User: A tyrosine sits among leucines and a methionine on the putative Fis-like DNA-binding protein from Pseudomonadota, in a mostly helical site bordered by charged residues. I have a 92-residue minibinder for that site.

Target: MNLLTLRNESNQGSGQDAALDGEGTSGSPLRSAVSRAVARYLKDMDDHANGDLFALLMAEVEAPMLAEVMRHCEGKQVRAAEVLGINRATLRKKLRQYGLA

Starting binder: MSEREEFEEFKKESLEALEKLKEDFKKAVKEGKSIKELKKQYLKLVLQAALAESYLPKLLIKPKGDLKEYEEFVKKVEEIHEEVLKEFKKVL

In silico complex, binder last:
């Protein structure tokens, strides 16, 4: 007897909940947006989606994240690496990659 | 600030951002930017559209009438998206 399962099924009857319910996504608007964006990009690029999607997409997330963390850490890379949970060499490589150091 | 005002401001800001991305894309095409640069700008547009469409339901105040407003917003977003895609296809 799983009350959680019964609640989820009864909620699917609501038009507002149905509009918010992303297919196969945990209901996170961000996760849903990424899924929608990738699906649309692949459809639109068709045969031209050749080998650059990962780098392009990750840059949109990593660059602003690194910039904000470096601002918070006042440029101190050891502290920024600690905050990000990555080793310092990895951080330095990414900072150079995005023109942030 | 009411939830209704917050919803309307989100719609306005989202469409303004998409219009700017569209104009930037059209300028980049006219200036002969590389396909790699155009893919980068196109992905930004696709992400912005997807974010707008994914977050707007979270800002809906209460149901009655809200679904129609959401559908109209999505239609405007898709119109901008299709215009940019049409321009991109000319140079792909």
């Amino acid at each position: 007897m799983n009350l959680l399962t019964l609640r989820n099924e009864s909620n699917q009857g609501s038009g507002q909940d149905a509009a918010l319910d992303g297919e196969g996504t945990s209901g996170s608007p961000l996760r849903s947006a990424v899924s929608r964006a990738v699906a649309r990009y692949l459809k639109d690029m068709d045969d031209h989606a050749n080998g650059d999607l990962f780098a392009l997409l990750m840059a949109e997330v990593e660059a602003p994240m690194l910039a904000e963390v470096m601002r918070h850490c006042e440029g101190k890379q050891v502290r920024a690496a600690e905050v990000l949970g990555i080793n310092r060499a990895t951080l330095r490589k990414k900072l150079r990659q995005y023109g942030l150091a | 600030m009411s939830e209704r005002e917050e919803f309307e401001e989100f719609k306005k800001e989202s469409l303004e951002a998409l219009e700017k991305l569209k104009e930037d894309f059209k300028k980049a095409v006219k200036e002969g930017k590389s396909i790699k640069e155009l893919k980068k700008q196109y992905l930004k547009l696709v992400l912005q559209a997807a974010l707008a469409e994914s977050y707007l339901p979270k800002l809906l105040i209460k149901p009655k009438g809200d679904l129609k407003e959401y559908e109209e917003f999505v239609k405007k977003v898709e119109e901008i998206h299709e215009e940019v895609l049409k321009e991109f296809k000319k140079v792909l």

How do they meet?

Expert: The binder's second helix lies along the site, reaching target Tyr41, while its third runs past target Arg40, Asp44 and Met45. All structures and binding changes here are computed predictions, not measurements.

User: In the second helix, binder Leu47 rests against target Ala37, Leu57 and Glu60, and binder Leu51 against target Ala33. Is L47S with L51E favourable or unfavourable?

Expert: Strongly unfavourable in the prediction. The mutant has no reliable bound arrangement. Polar side chains probably cover this greasy surface poorly, though the two effects can't be separated.

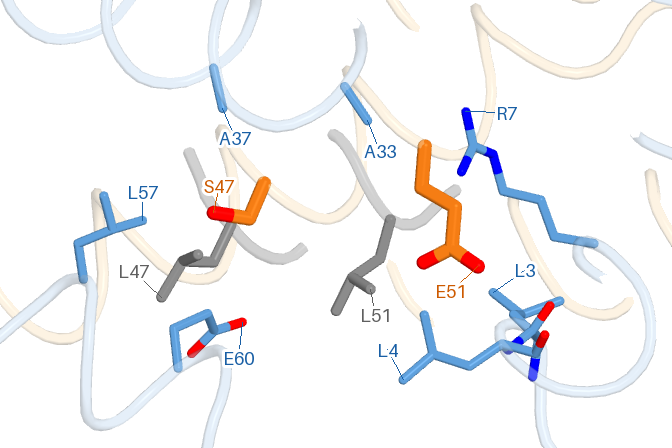
L47S and L51E near target Ala33, Ala37, Leu57 and Glu60, with old side chains gray, new ones orange and target residues blue. Only one of the repeated predictions is pictured each time, with dashes for its possible hydrogen bonds; the text counts only contacts that most of the models share.

User: In the third helix, binder Glu78 forms a salt bridge with target Arg40, and binder Leu85 touches target Asp44. If we make E78I and L85E, do we lose affinity?

Expert: Yes, predicted affinity falls. Ile78 makes no lasting contact. Glu85 pairs with target Arg40, but binder Glu82 stops doing so. The new carboxylate also sits near target Asp44, so repulsion may add to the cost.

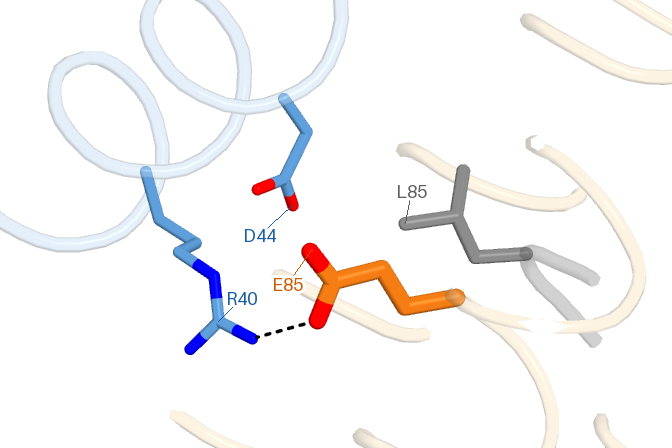
L85E beside target Arg40 and Asp44.

User: Binder Lys40, in the second helix, touches target Leu56. How does K40N, together with L51F over target Ala33, affect recognition?

Expert: Recognition is expected to suffer. Both new residues keep those partners, but binder Ser54 leaves target Pro29. The ring may be too bulky here, though the contacts don't establish that.

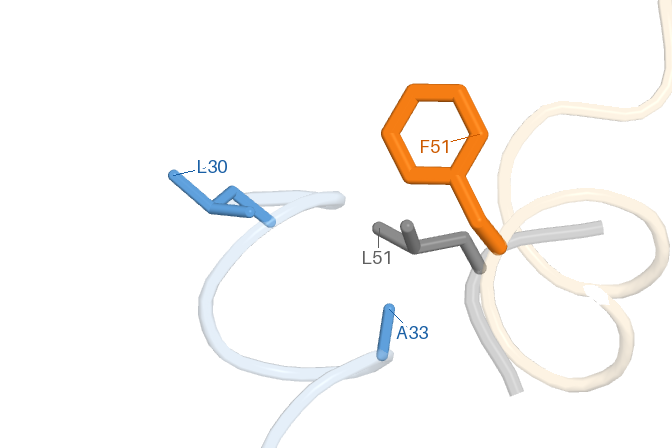
L51F beside target Leu30 and Ala33.

User: At the second helix's end, binder Ser54 touches target Pro29 and Ala33, and binder Tyr55 shares that proline. Claim: the S54K, Y55R mutant and the parent bind about equally. True or false?

Expert: True, as modelled, so the parent stays. The binder shifts, with Lys54 against target Ser32, Ala33 and Arg36, and Arg55 only grazing target Thr5 and Leu6. The lysine's packing may offset its closeness to a like charge.

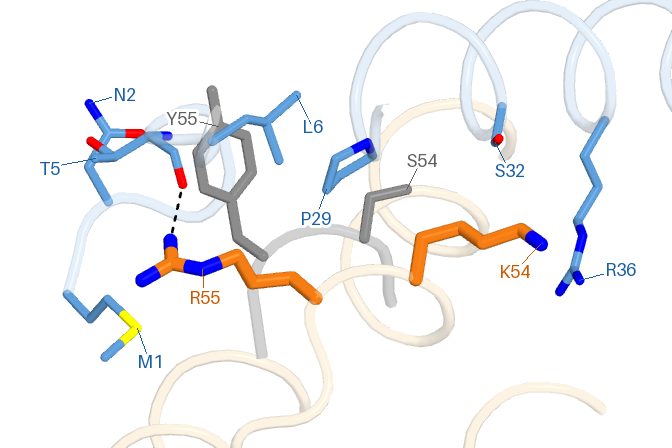
S54K and Y55R with target Thr5, Leu6, Pro29, Ser32 and Arg36.

User: Is it neutral to combine Y55L, at target Pro29, with L85A, at target Asp44?

Expert: No, it's predicted to be detrimental. Leu55 still meets the proline, but Ala85 scarcely reaches the aspartate, and binder Ser54 loses target Ala33. Smaller side chains plausibly leave a looser fit.

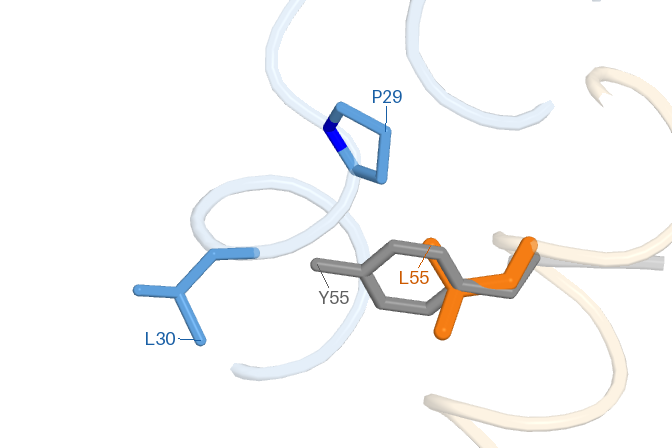
Y55L beside target Pro29 and Leu30.

User: Binder Val46, midway along the second helix, sits against target Ala37 and Arg40. Is V46F favourable or unfavourable when paired with L85R, next to target Asp44?

Expert: Very unfavourable by prediction, with no dependable placement of the binder. The ring may overfill a tight space, or the new arginine may be repelled by target Arg40.

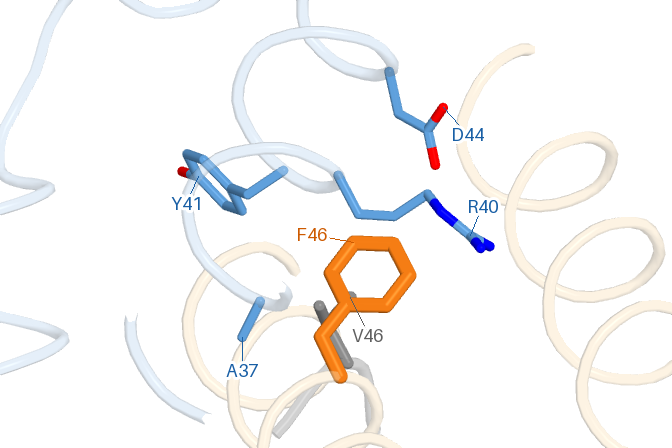
V46F among target Ala37, Arg40, Tyr41 and Asp44.

User: In the loop after that helix, binder Pro57 has no stable contact, and binder Lys58 touches target Pro29. Do P57R and K58Y cost affinity?

Expert: Yes, computed affinity falls sharply. No trustworthy complex emerges, so contacts can't explain it. Perhaps the binder's proline helps shape the turn between helices.

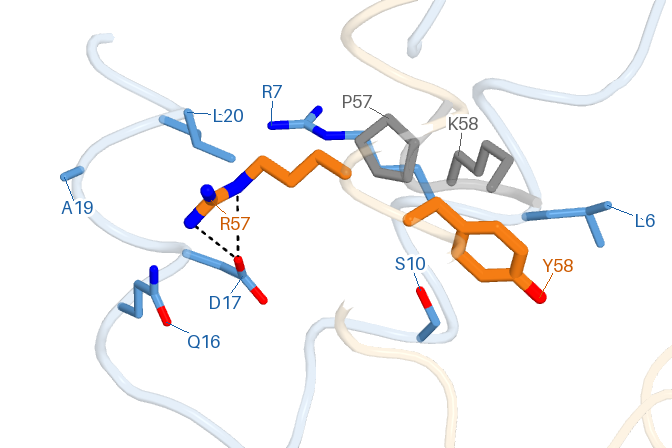
P57R and K58Y with target Leu6, Arg7, Ser10 and Asp17.

User: Binder Met1 has no steady partner. What happens to recognition with M1P plus S54E, replacing the serine by target Pro29 and Ala33?

Expert: Predicted recognition improves, and this mutant becomes the parent. Pro1 has no steady partner either, while Glu54 lies against target Ser32, Ala33 and Arg36, forming a salt bridge with the arginine. That may help in this parent, but neither mutation is tested alone here.

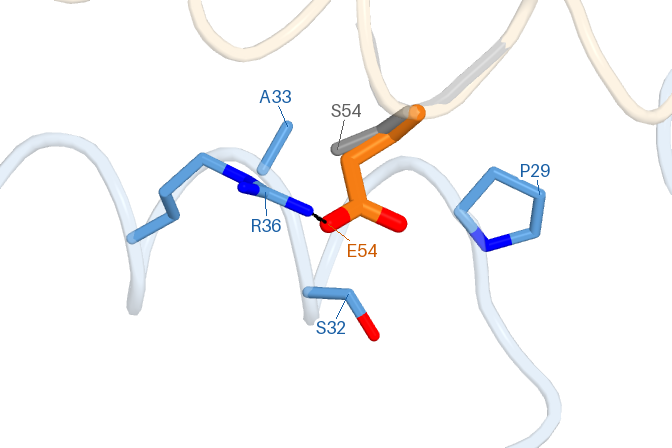
S54E near target Ser32, Ala33 and Arg36, with the old binder laid onto the new pose.

User: Binder Leu43, in the second helix, nestles among target Tyr41, Leu53, Leu56 and Leu57. True or false: the L43F mutant binds about as well as the parent?

Expert: False; it is predicted to bind better and is carried forward. Phe43 keeps those partners and adds target Glu60. Binder Lys39 also gains packing against target Asp52, and binder His81 a hydrogen bond to target Asp44. The larger ring probably fills the hydrophobic patch more completely.

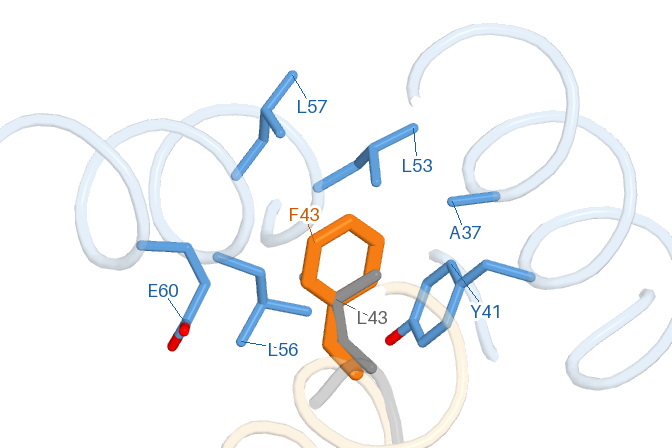
L43F among target Tyr41, Leu53, Leu56, Leu57 and Glu60.

User: Binder Gln48, in the second helix, lacks a regular contact, and binder Tyr70, in the third, just brushes target Met1. Is Q48K with Y70R neutral?

Expert: No, it's modelled as beneficial, and both mutations join the parent. Neither new residue holds on to the target, and binder Lys58 loses target Pro29, so the contacts leave the gain unexplained.

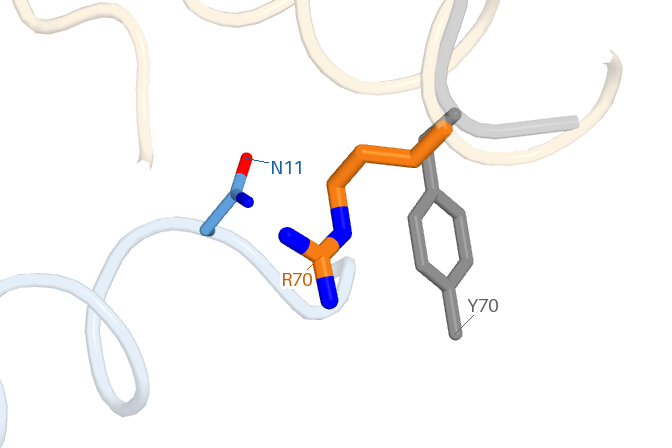
Y70R with target Asn11, the old binder laid onto the new pose.

User: Binder Ala50, in the second helix, fits against target Ala33, Arg36 and Ala37. Is A50S favourable or unfavourable alongside L51Y, also over target Ala33?

Expert: Unfavourable, the prediction says. The binder shifts, Ser50 adds a hydrogen bond to the backbone of target Ala37, and Tyr51 reaches target Pro29 as well. Added polarity or bulk may disturb the close fit over the alanines.

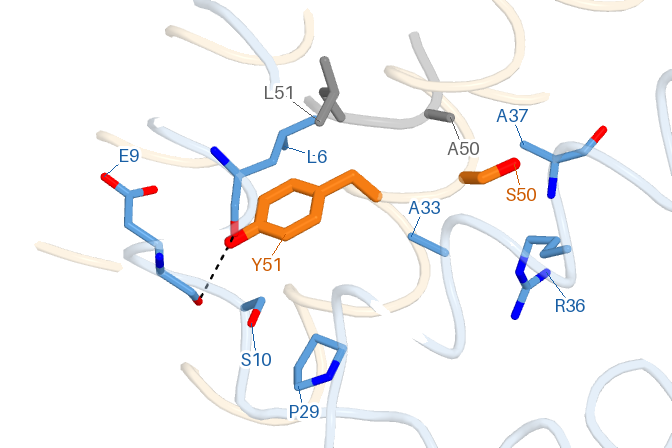
A50S and L51Y with target Pro29, Ala33, Arg36 and Ala37.

User: E54S removes the glutamate paired with target Arg36 and restores serine. Do we lose affinity?

Expert: No, predicted affinity is about the same, and the parent retains Glu54. Ser54 hydrogen-bonds to target Ser32, Arg36 and the backbone of Ala33, which may compensate. The salt bridge therefore looks dispensable, a caution against crediting it for the earlier gain.

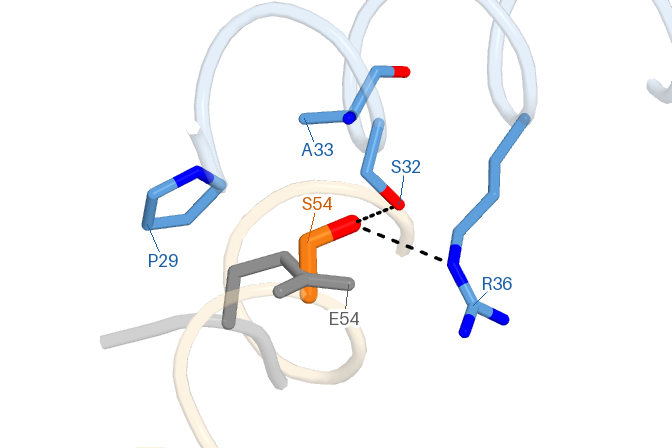
E54S beside target Pro29, Ser32, Ala33 and Arg36.

User: Binder Glu53, in the second helix, also pairs with target Arg36, while binder Lys20, in the first, has no settled contact. How do K20R and E53I affect recognition?

Expert: Modelled recognition is essentially unchanged, and neither is kept. Ile53 leans on the target arginine, so nonpolar packing may stand in for the charge pair.

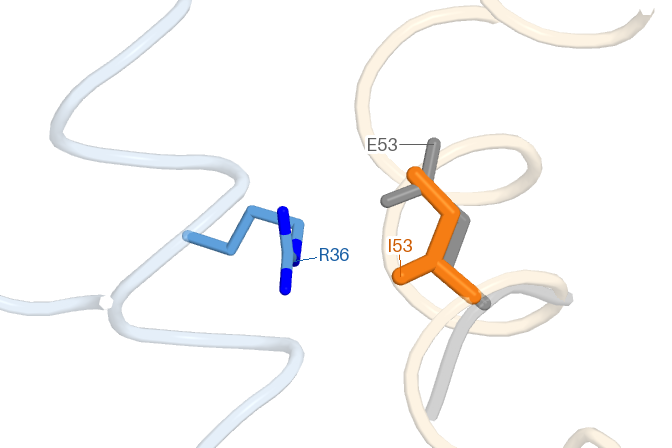
E53I beside target Arg36.

User: Binder Leu47 now touches target Ala37 and Glu60, and binder Glu54 lies along target Ser32, Ala33 and Arg36. True or false: L47M with E54D binds about like the parent?

Expert: False; it is expected to bind worse. Met47 loses target Glu60. Asp54 keeps the salt bridge and hydrogen-bonds to target Ser32, but gives up the glutamate's packing. Poorer packing at either position could be responsible.

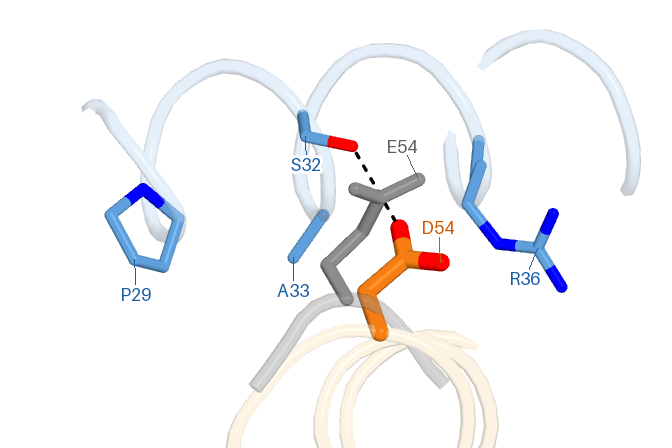
E54D beside target Ser32, Ala33 and Arg36.

User: Early in the second helix, binder Lys39 pairs with target Asp52 and hydrogen-bonds to the backbone of target His48. Is K39L neutral when combined with V46E, over target Ala37 and Arg40?

Expert: No, it's predicted to be highly detrimental. The binder moves, and Leu39 meets target Tyr41 and Met45 instead. Glu46 hydrogen-bonds to that tyrosine's backbone but lies near target Asp44. Binder Lys44 and Glu82 lose their salt bridges too. Broken charge pairs and repulsion between acids are likely contributors.

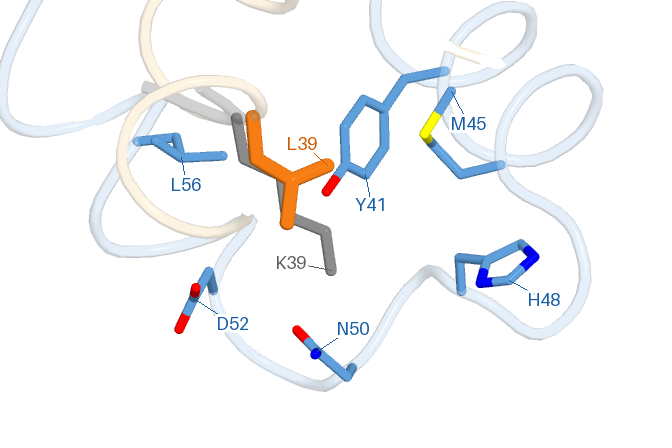
K39L with target Tyr41, Met45, His48 and Asp52.

User: Binder Tyr42, in the second helix, contacts target Tyr41, Asp44 and Met45, hydrogen-bonding to the aspartate. Is Y42H favourable or unfavourable with L51Y, at target Ala33?

Expert: Unfavourable, as computed. In a shifted pose, His42 keeps the aspartate but loses the other partners, while Tyr51 adds target Pro29. The smaller ring at 42 may cover too little, although every mutant replacing binder Leu51 fares worse, so blame is uncertain.

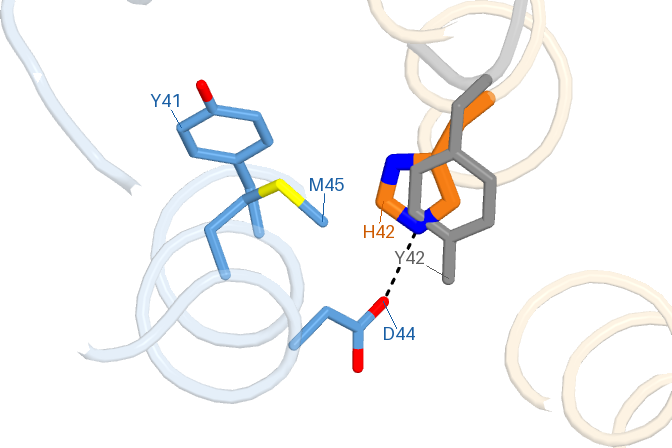
Y42H beside target Tyr41, Asp44 and Met45.

User: Binder Tyr55 now covers target Pro29 and Leu30. Binder His81, in the third helix, touches target Arg40 and hydrogen-bonds to target Asp44. Do Y55L and H81W lose affinity?

Expert: Yes, predicted affinity drops. Leu55 meets target Arg7 and Pro29, and Trp81 keeps the hydrogen bond but leaves target Arg40. The binder shifts, and its Lys44 and Glu82 lose their salt bridges. Either size change could be unsettling the fit.

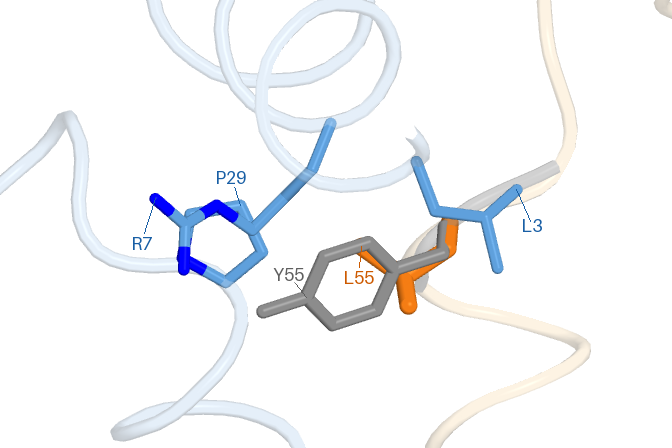
Y55L near target Arg7 and Pro29, with the old binder laid onto the new pose.

User: Which design comes out best overall?

Expert: The one carrying M1P, L43F, Q48K, S54E and Y70R. It is predicted to bind far better than the starting design, with a confidently modelled interface.

Its sequence: PSEREEFEEFKKESLEALEKLKEDFKKAVKEGKSIKELKKQYFKLVLKAALAEEYLPKLLIKPKGDLKEREEFVKKVEEIHEEVLKEFKKVL

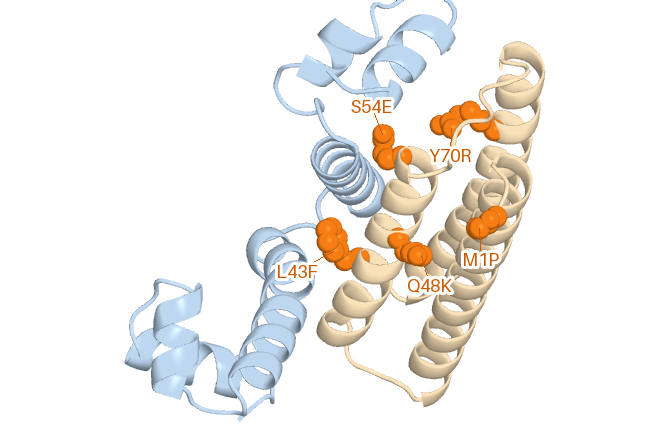
The whole final complex, with the target pale blue, the binder pale orange and side chains that differ from the start as orange spheres.

User: So what does this target want from a binder?

Expert: The predictions favour a hydrophobic face on the binder's second helix. The clearest evidence is for phenylalanine at 43, against target Tyr41 and the nearby leucines. Paired mutations suggest keeping compact Val46 and Ala50 and aliphatic Leu47 and Leu51 over the target's alanines, flanked by binder Tyr42 and Tyr55.

Around that face, they favour complementary charges: binder Lys39 with target Asp52, binder Lys44 with target Glu60, and binder Glu78 and Glu82 with target Arg40. Binder His81 and Leu85 suit the surface by target Asp44. Binder positions 53 and 54 are more forgiving, as packing or hydrogen bonds appear able to replace a salt bridge to target Arg36.

The changes to avoid, all inferred from double mutants, are polar residues in the hydrophobic face, rings at 46 or 51, acids near target Asp44, and replacing the binder's Pro57 and Lys58 together.